The starting design is a 66-residue minibinder with three helices, set against a quercetin dioxygenase-like cupin family protein from Comamonadaceae. Its second helix lies across the target's strands, and the other two helices add contacts at the margins.

Target sequence: MALPHTASSEIVRIAPLGTALAGAVTSAILKANELEVIRIVVPKGKTLPQHQVPGEITFYCIEGEVELQTERAAQVLAAGDFVHLRGGAAHALTGHTDASLLLTISLCTARDGLPG

Starting design: MKKKLTKKQREERQMRFIKRYAKKNGLSPKETLFLMYAFLPYIDNEELTEEDLEEIAKEILKEYNQ

Folding the sequences together gives this model.
Amino acid sequence: MALPHTASSEIVRIAPLGTALAGAVTSAILKANELEVIRIVVPKGKTLPQHQVPGEITFYCIEGEVELQTERAAQVLAAGDFVHLRGGAAHALTGHTDASLLLTISLCTARDGLPG
Amino acid sequence: MKKKLTKKQREERQMRFIKRYAKKNGLSPKETLFLMYAFLPYIDNEELTEEDLEEIAKEILKEYNQ
Repeated sequence: MALPHTASSEIVRIAPLGTALAGAVTSAILKANELEVIRIVVPKGKTLPQHQVPGEITFYCIEGEVELQTERAAQVLAAGDFVHLRGGAAHALTGHTDASLLLTISLCTARDGLPG
Repeated sequence: MKKKLTKKQREERQMRFIKRYAKKNGLSPKETLFLMYAFLPYIDNEELTEEDLEEIAKEILKEYNQ
């Protein structure tokens, strides 16, 4: 399966996969210098155990329901829900249904000032 | 709770596989992270051998690095 990454200024429609979700795989939508965008497929009942990403990230729930476990709480994301996590925030994901999410990752090497 | 522990043990084994594979193959942090997310369908599948998992990981990263 080869899904091309989007090019600069190319419009990409990111819609629910619907009935195609059950066979879908996680794919990179955008791999740019300072950003990556990934469609994550989370099958019902599967858990990505706790981990963290150095850069800031966002999750947008395209379809289905996913539990986001953070240090403070477990919260369910449903279609249309959006959440930001600061760099280094530990989290886990569990599919309550088959779901897909749009993940955006910041890849910036300078956050608060000039690198030392 | 019994099913939770069994599933959790399988998830831990799969995560160890990802970390070992990443070290063995010199994956970048970005590659490793993508692999972690992309491995969700396979993460607790007891029918997959280590060889199956390596082949799946190789294909996932091939797609990612296109």

All structures and binding effects described here are computed, so they are plausible estimates and not measurements.

On helix 2, binder Tyr37 sits among target Ile40, Leu48, His51, Phe59 and Leu103, with binder Leu33, Phe34 and Leu40 extending this largely nonpolar contact. Binder Tyr64, on helix 3, meets target Ala28, Lys31 and Glu36, and binder Asp44 forms a salt bridge with target Lys46. Below, residues belong to the binder unless marked as the target's. Each variant is built on and compared with the incumbent, the best design so far.

Variant 1 combines E11Y, M36L and T49D. Glu11 on helix 1 touches target Thr47 and Pro49, Met36 on helix 2 touches target His51, and loop residue Thr49 has no stable contact. Predicted affinity falls. Tyr11 keeps the same partners and Leu36 adds target Leu48, so the contacts do not explain the loss.

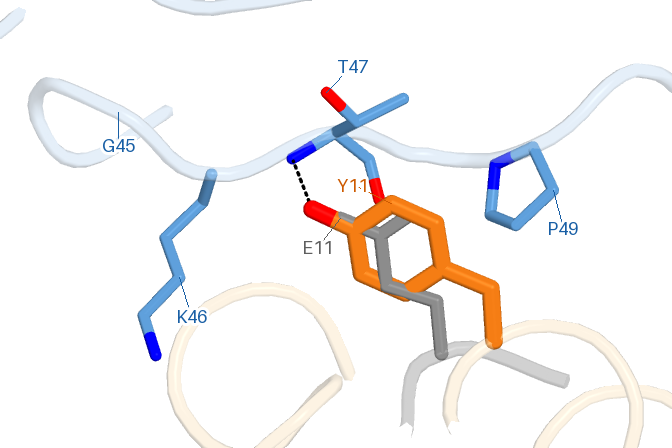
E11Y, with the old side chain in gray, the new in orange, and target Gly45, Lys46, Thr47 and Pro49 in blue. Here and below, any dashes link polar atoms that lie close in one sampled model; the text counts only contacts that most of the models share.

Variant 2 carries F34H and E63Y. Phe34 covers target Thr26, Ser27, Ala28 and Ile38, while Glu63 on helix 3 grazes the target's N-terminus. Predicted affinity is lower. His34 loses target Ala28 and Ile38, and Tyr63 stays peripheral, suggesting that a smaller, polar ring suits this nonpolar patch poorly.

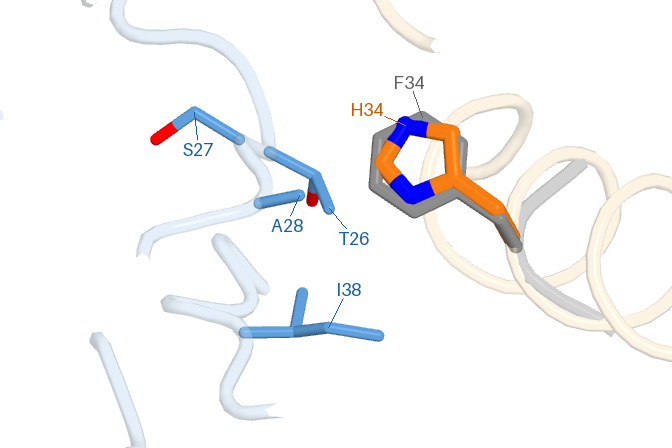
F34H beside target Thr26, Ser27, Ala28 and Ile38.

Variant 3 makes the changes K7E, P29A and Y64S. Lys7 on helix 1 hydrogen-bonds to the backbone of target Gly45, Pro29 has no regular partner, and Tyr64 hydrogen-bonds to target Lys31 and Glu36. Predicted affinity falls sharply, and the binder cannot be placed reliably. Weakening both margins at once may be responsible.

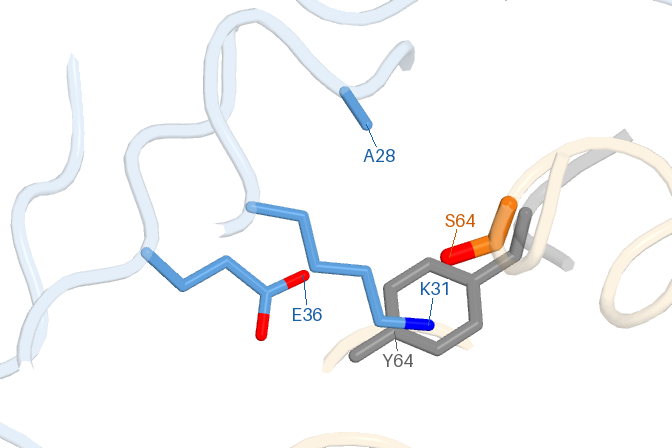
Y64S beside target Ala28, Lys31 and Glu36.

In variant 4, Y37F removes the hydroxyl from a ring that hydrogen-bonds to target His51, while M15K and I43Y replace two residues resting on target Pro49. The result is lower predicted affinity. Phe37 loses target His51 and Phe59, Tyr43 only brushes target Thr47, and Pro41 leaves target Pro43, although Lys15 keeps its contact. The hydroxyl may help seat the ring, but its effect is not isolated.

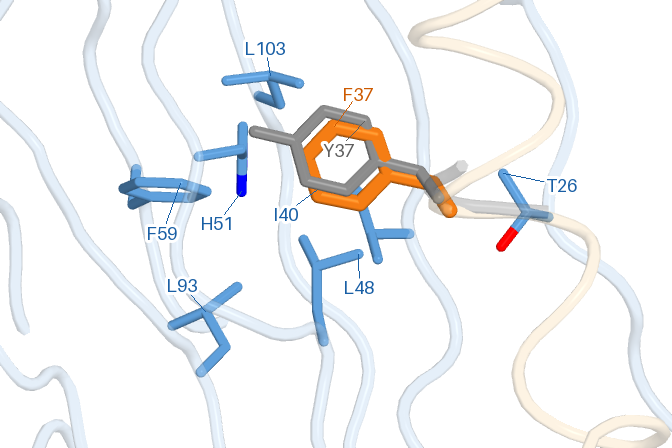
Y37F among target Ile40, Leu48, His51, Phe59 and Leu103.

Variant 5 pairs E11K, next to target Thr47 and Pro49, with Y37G in the central pocket. Predicted affinity falls. Gly37 offers only a backbone hydrogen bond to target Thr26, Lys11 hardly reaches the target, and the binder shifts, bringing Pro29 against target Val53 and Pro54. The emptied pocket is a likely cause.

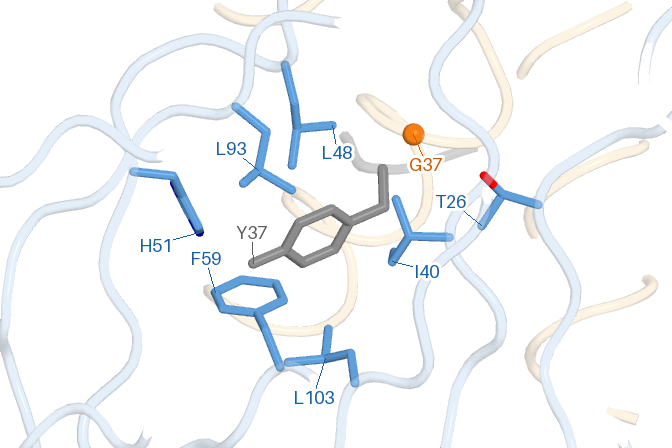
Y37G among target Thr26, Ile40, Leu48 and His51.

Variant 6 introduces M15G, M36Y and E63H. Met15 lies against target Pro49 and Met36 against target His51, while Glu63 is marginal. Predicted affinity is much lower, and no dependable binding geometry emerges. Glycine may destabilize helix 1, and tyrosine may crowd the target loop.

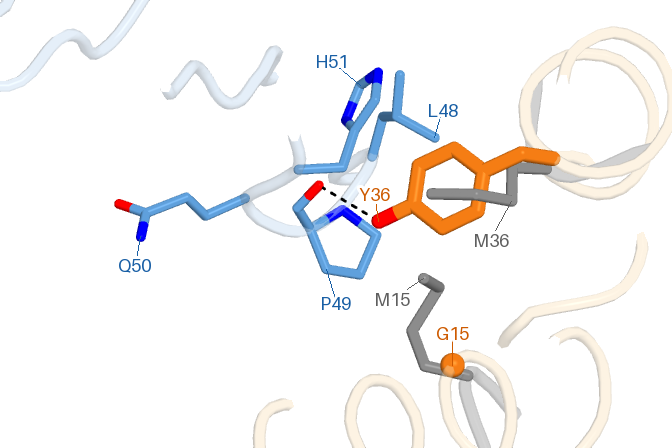
M36Y and M15G along target Leu48, Pro49, Gln50 and His51.

Variant 7 applies P41Y and I43W at the end of helix 2, where the original residues touch target Pro43 and Pro49, respectively. Predicted affinity falls. Tyr41 turns to target Gly23 and Val25, and Trp43 finds no lasting partner, so the large rings seem to fit less well than the compact side chains.

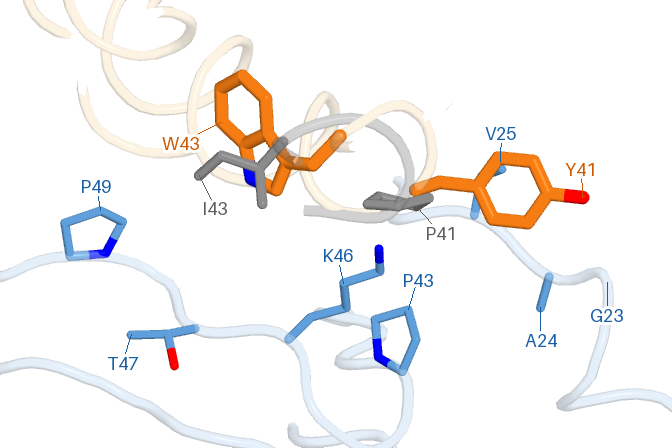
P41Y and I43W with target Gly23, Val25, Pro43 and Pro49.

Variant 8 combines K7H, at the hydrogen bond to target Gly45, with A38L, where alanine faces target Thr26. A large fall in predicted affinity follows, leaving the binder's position uncertain. Histidine may lack the reach of lysine, or leucine may fit awkwardly; the two effects cannot be separated.

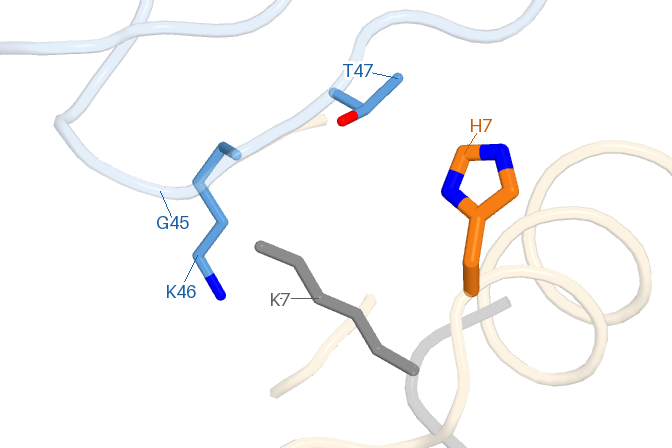
K7H near target Gly45, Lys46 and Thr47.

Variant 9 carries Q14F, K30S and L40I. Gln14 on helix 1 has no stable contact, Lys30 touches target Leu107, and Leu40 rests on target Val42 and Leu48. Predicted affinity rises, and all three changes enter the incumbent. Phe14 reaches target Leu48 and Pro49, Ile40 adds target Lys46, and Ser30 skims target Glu36 and Leu107. Added nonpolar burial is one plausible contributor.

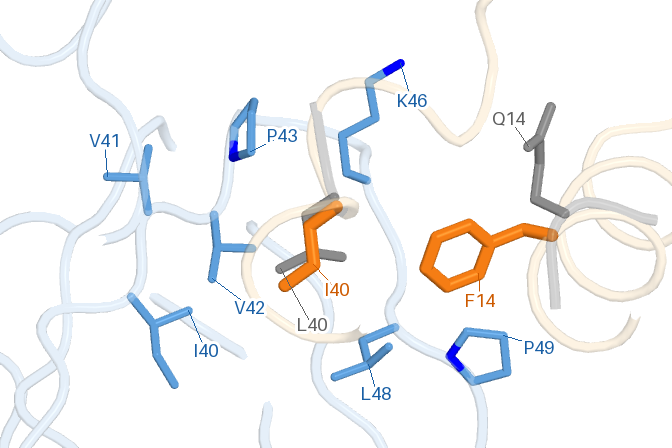
L40I and Q14F with target Val42, Lys46, Leu48 and Pro49.

Variant 10 makes the changes E11L, F14V and I40Y. Glu11 and Phe14 both touch target Pro49, and Ile40 contacts target Val42, Lys46 and Leu48. Predicted affinity is far lower, with no trustworthy placement of the binder. Tyrosine may be too bulky at position 40, and valine too short at 14.

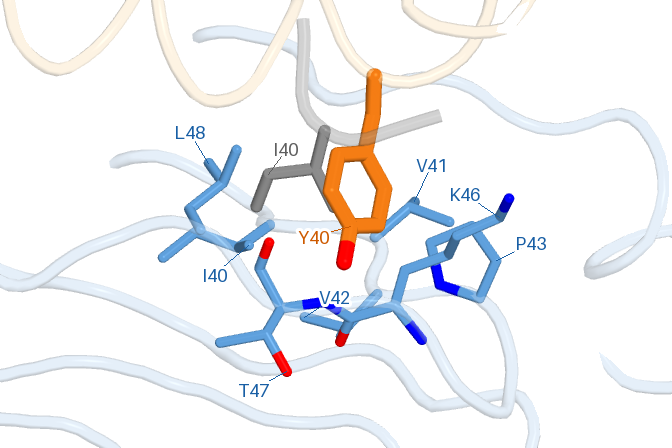
I40Y beside target Val42, Lys46 and Leu48.

Variant 11 joins A38T, opposite target Thr26, with D44Q, at the salt bridge to target Lys46. Predicted affinity falls. Both new residues make only glancing contact, and Pro41 parts from target Pro43. Neutral glutamine cannot maintain the charge pair, which probably contributes.

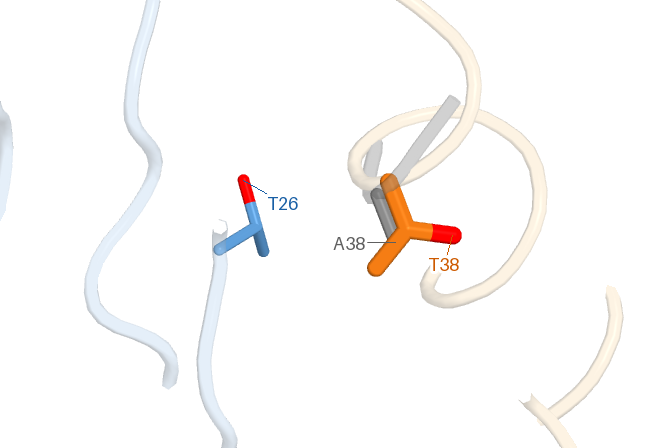
A38T opposite target Thr26.

Variant 12 combines Y37V in the central pocket with I40W, next to target Val42, Lys46 and Leu48. Predicted affinity falls steeply. Trp40 spreads over more surface and hydrogen-bonds to the backbone of target Thr47, but Val37 loses target His51 and Leu103, and Lys7, Phe14 and Ala38 also lose contacts. Broad contact at the rim apparently cannot replace a filled pocket.

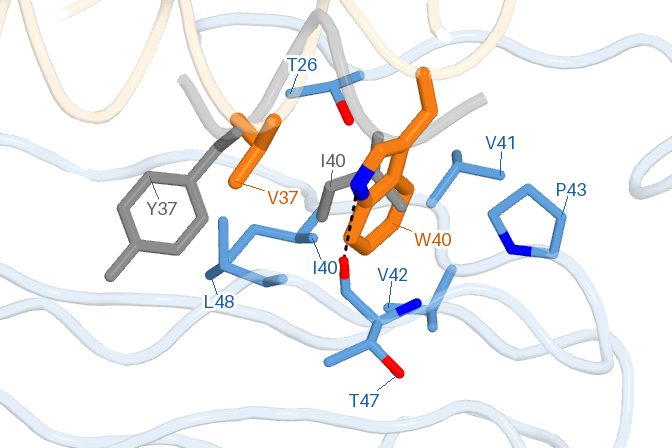
I40W and Y37V with target Thr26, Ile40, Val42, Thr47 and Leu48.

Variant 13 alters the binder's C-terminal end with E63T and Q66V. Glu63 has no steady partner in the incumbent, and Gln66 grazes target Pro4 and His5. Predicted affinity is essentially unchanged, and the incumbent stays. Both replacements merely brush the target's N-terminus, consistent with a minor role.

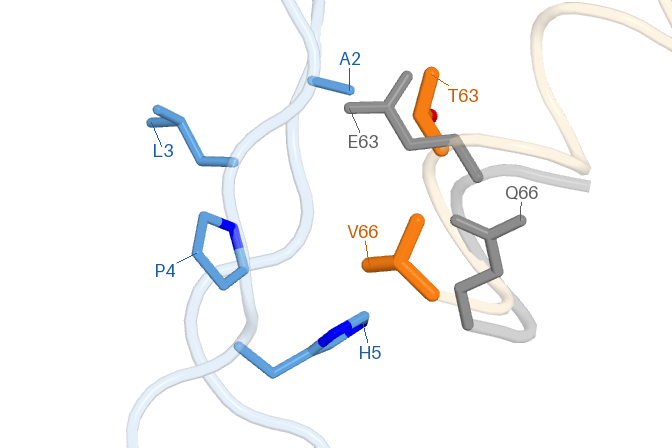
Q66V and E63T near target Ala2, Leu3, Pro4 and His5.

Variant 14 carries E11D and Y37Q. Glu11 touches target Thr47 and Pro49, and the Tyr37 ring contacts target Ile40, Leu48, His51 and Leu103. Predicted affinity is lower. Of these partners, Asp11 retains only target Pro49 and Gln37 only target Ile40. A polar amide is probably a poor match for the hydrophobic pocket.

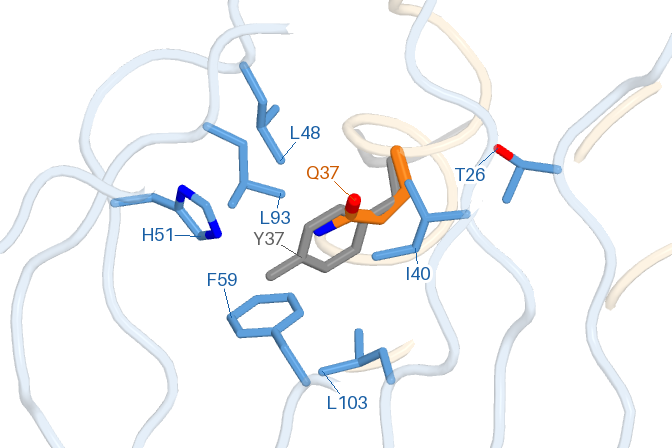
Y37Q among target Ile40, Leu48, His51 and Leu103.

Variant 15 introduces K7E, M36L and Y64R. In the incumbent, Lys7 hydrogen-bonds to target Thr47, Met36 touches target Leu48 and His51, and Tyr64 lies on target Ala28 and Lys31. Predicted affinity is much lower. Leu36 keeps its partners, but Glu7 loses the hydrogen bond. Arg64 pairs with target Glu36 while placing positive charge near target Lys31, so repulsion and lost ring packing may outweigh the new salt bridge.

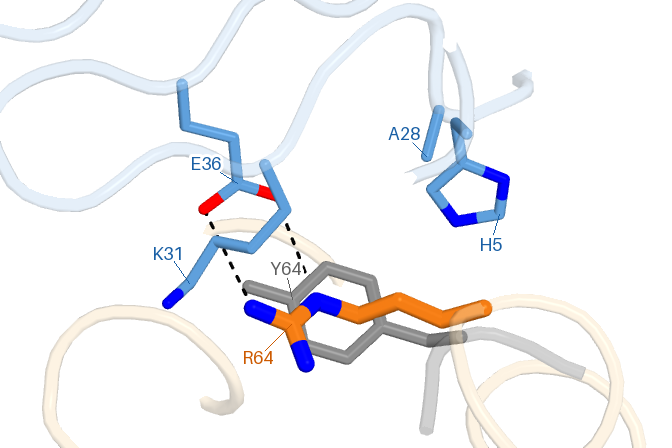
Y64R beside target His5, Ala28, Lys31 and Glu36.

Variant 16 pairs A38F, facing target Thr26, with L53F, at a helix 3 position without target contact. Predicted affinity is higher, and both changes are kept. Phe38 spans target Val25 and Thr26, and Tyr37 gains target Leu93, although Phe14 loses its contacts. Given the earlier leucine and threonine variants, any benefit at 38 may reflect the flat ring more than size alone. Phe53 stays off the target and could act through the binder's fold.

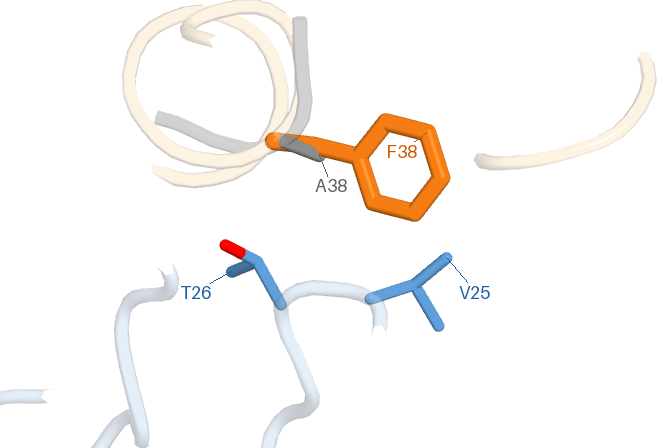
A38F beside target Val25 and Thr26.

Variant 17 combines I40L, restoring the original residue against target Val42 and Leu48, with L48F, at a binder loop position without target contact. Predicted affinity rises, making this the incumbent. Leu40 also reaches target Pro43 and Lys46, Leu33 gains target Leu103, and Pro29 meets target Pro54. Tyr37 loses target His51, so that hydrogen bond appears dispensable. Leucine may fit better here, or Phe48, still off the target, may help indirectly.

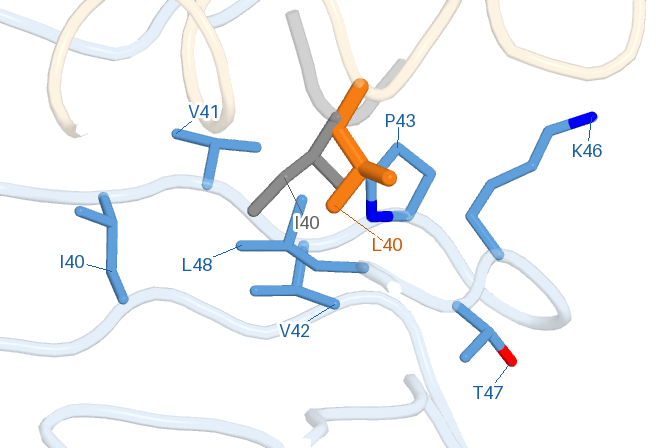
I40L beside target Val42, Pro43, Lys46 and Leu48.

Variant 18 carries Y37A and E63Y. Tyr37 now contacts target Thr26, Ile40, Val42, Leu48, Leu93 and Leu103, and Glu63 touches target Ala2. Predicted affinity falls. Ala37 keeps only target Thr26 and Ile40, a loss that the added contact of Tyr63 with target Met1 seems unable to offset.

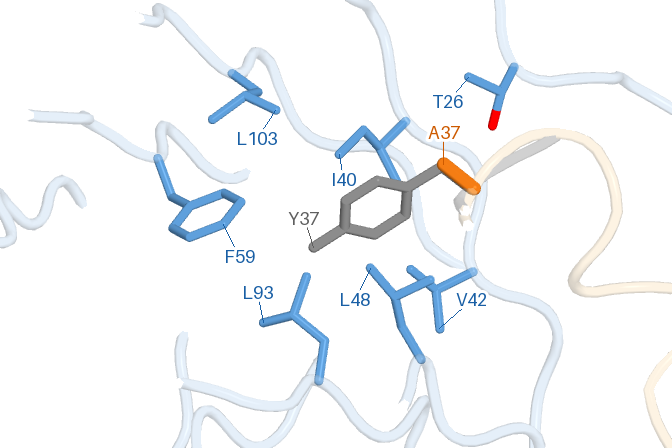
Y37A among target Thr26, Ile40, Val42, Leu48, Leu93 and Leu103.

Variant 19 places Y37M in the pocket, D44E at the salt bridge to target Lys46, and Y64W at the hydrogen bond to target Glu36. Predicted affinity is far lower. Glu44 preserves the salt bridge, but Met37 gives up partners including target Leu93 and Leu103, and Trp64 touches target Glu36 without bonding to it. Hydrophobic bulk alone seems not to replace the two tyrosines.

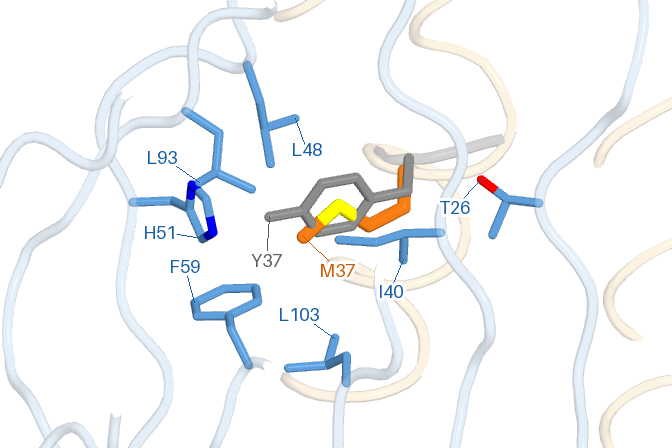
Y37M among target Ile40, Leu48, Phe59, Leu93 and Leu103.

The best design overall is variant 17, which differs from the start by Q14F, K30S, A38F, L48F and L53F. Its predicted affinity is far higher than that of the starting design, and its interface is modelled with confidence.

Final design: MKKKLTKKQREERFMRFIKRYAKKNGLSPSETLFLMYFFLPYIDNEEFTEEDFEEIAKEILKEYNQ

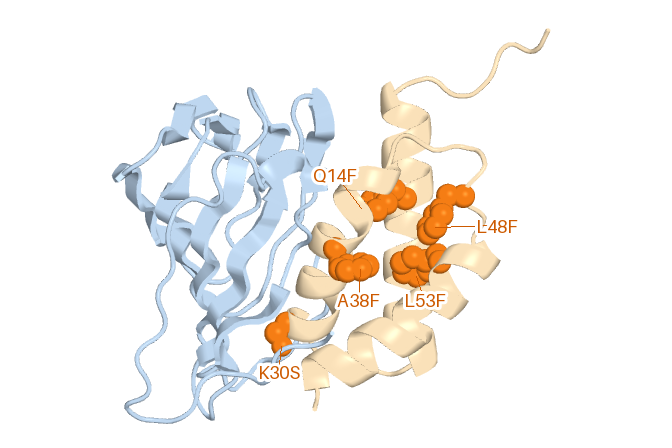
The final complex, with the target in pale blue, the binder in pale orange, and side chains that differ from the start as orange spheres.

For this target, the predictions favor a nonpolar face on helix 2 centred on Tyr37, which fills the pocket around target Ile40, Leu48, Leu93 and Leu103. Around it they favor Leu33, Phe34, Met36, a phenylalanine at 38 against target Val25, a medium aliphatic residue at 40, and compact Pro41 and Ile43. At the margins, the preferred design uses Tyr64 and Ser30 to hydrogen-bond to target Glu36, Lys7 to reach the backbone of target Gly45, and an acid at 44 to pair with target Lys46, while Glu11, Phe14 and Met15 cover target Leu48 and Pro49. Positions 63 and 66 appear to matter little.

Because the changes come in groups, individual preferences remain inferences. With that caution, the predictions argue against replacing Tyr37, Tyr64 or Lys7, putting a polar ring at 34, removing the charge at 44, or placing large aromatics at 36, 40, 41 or 43.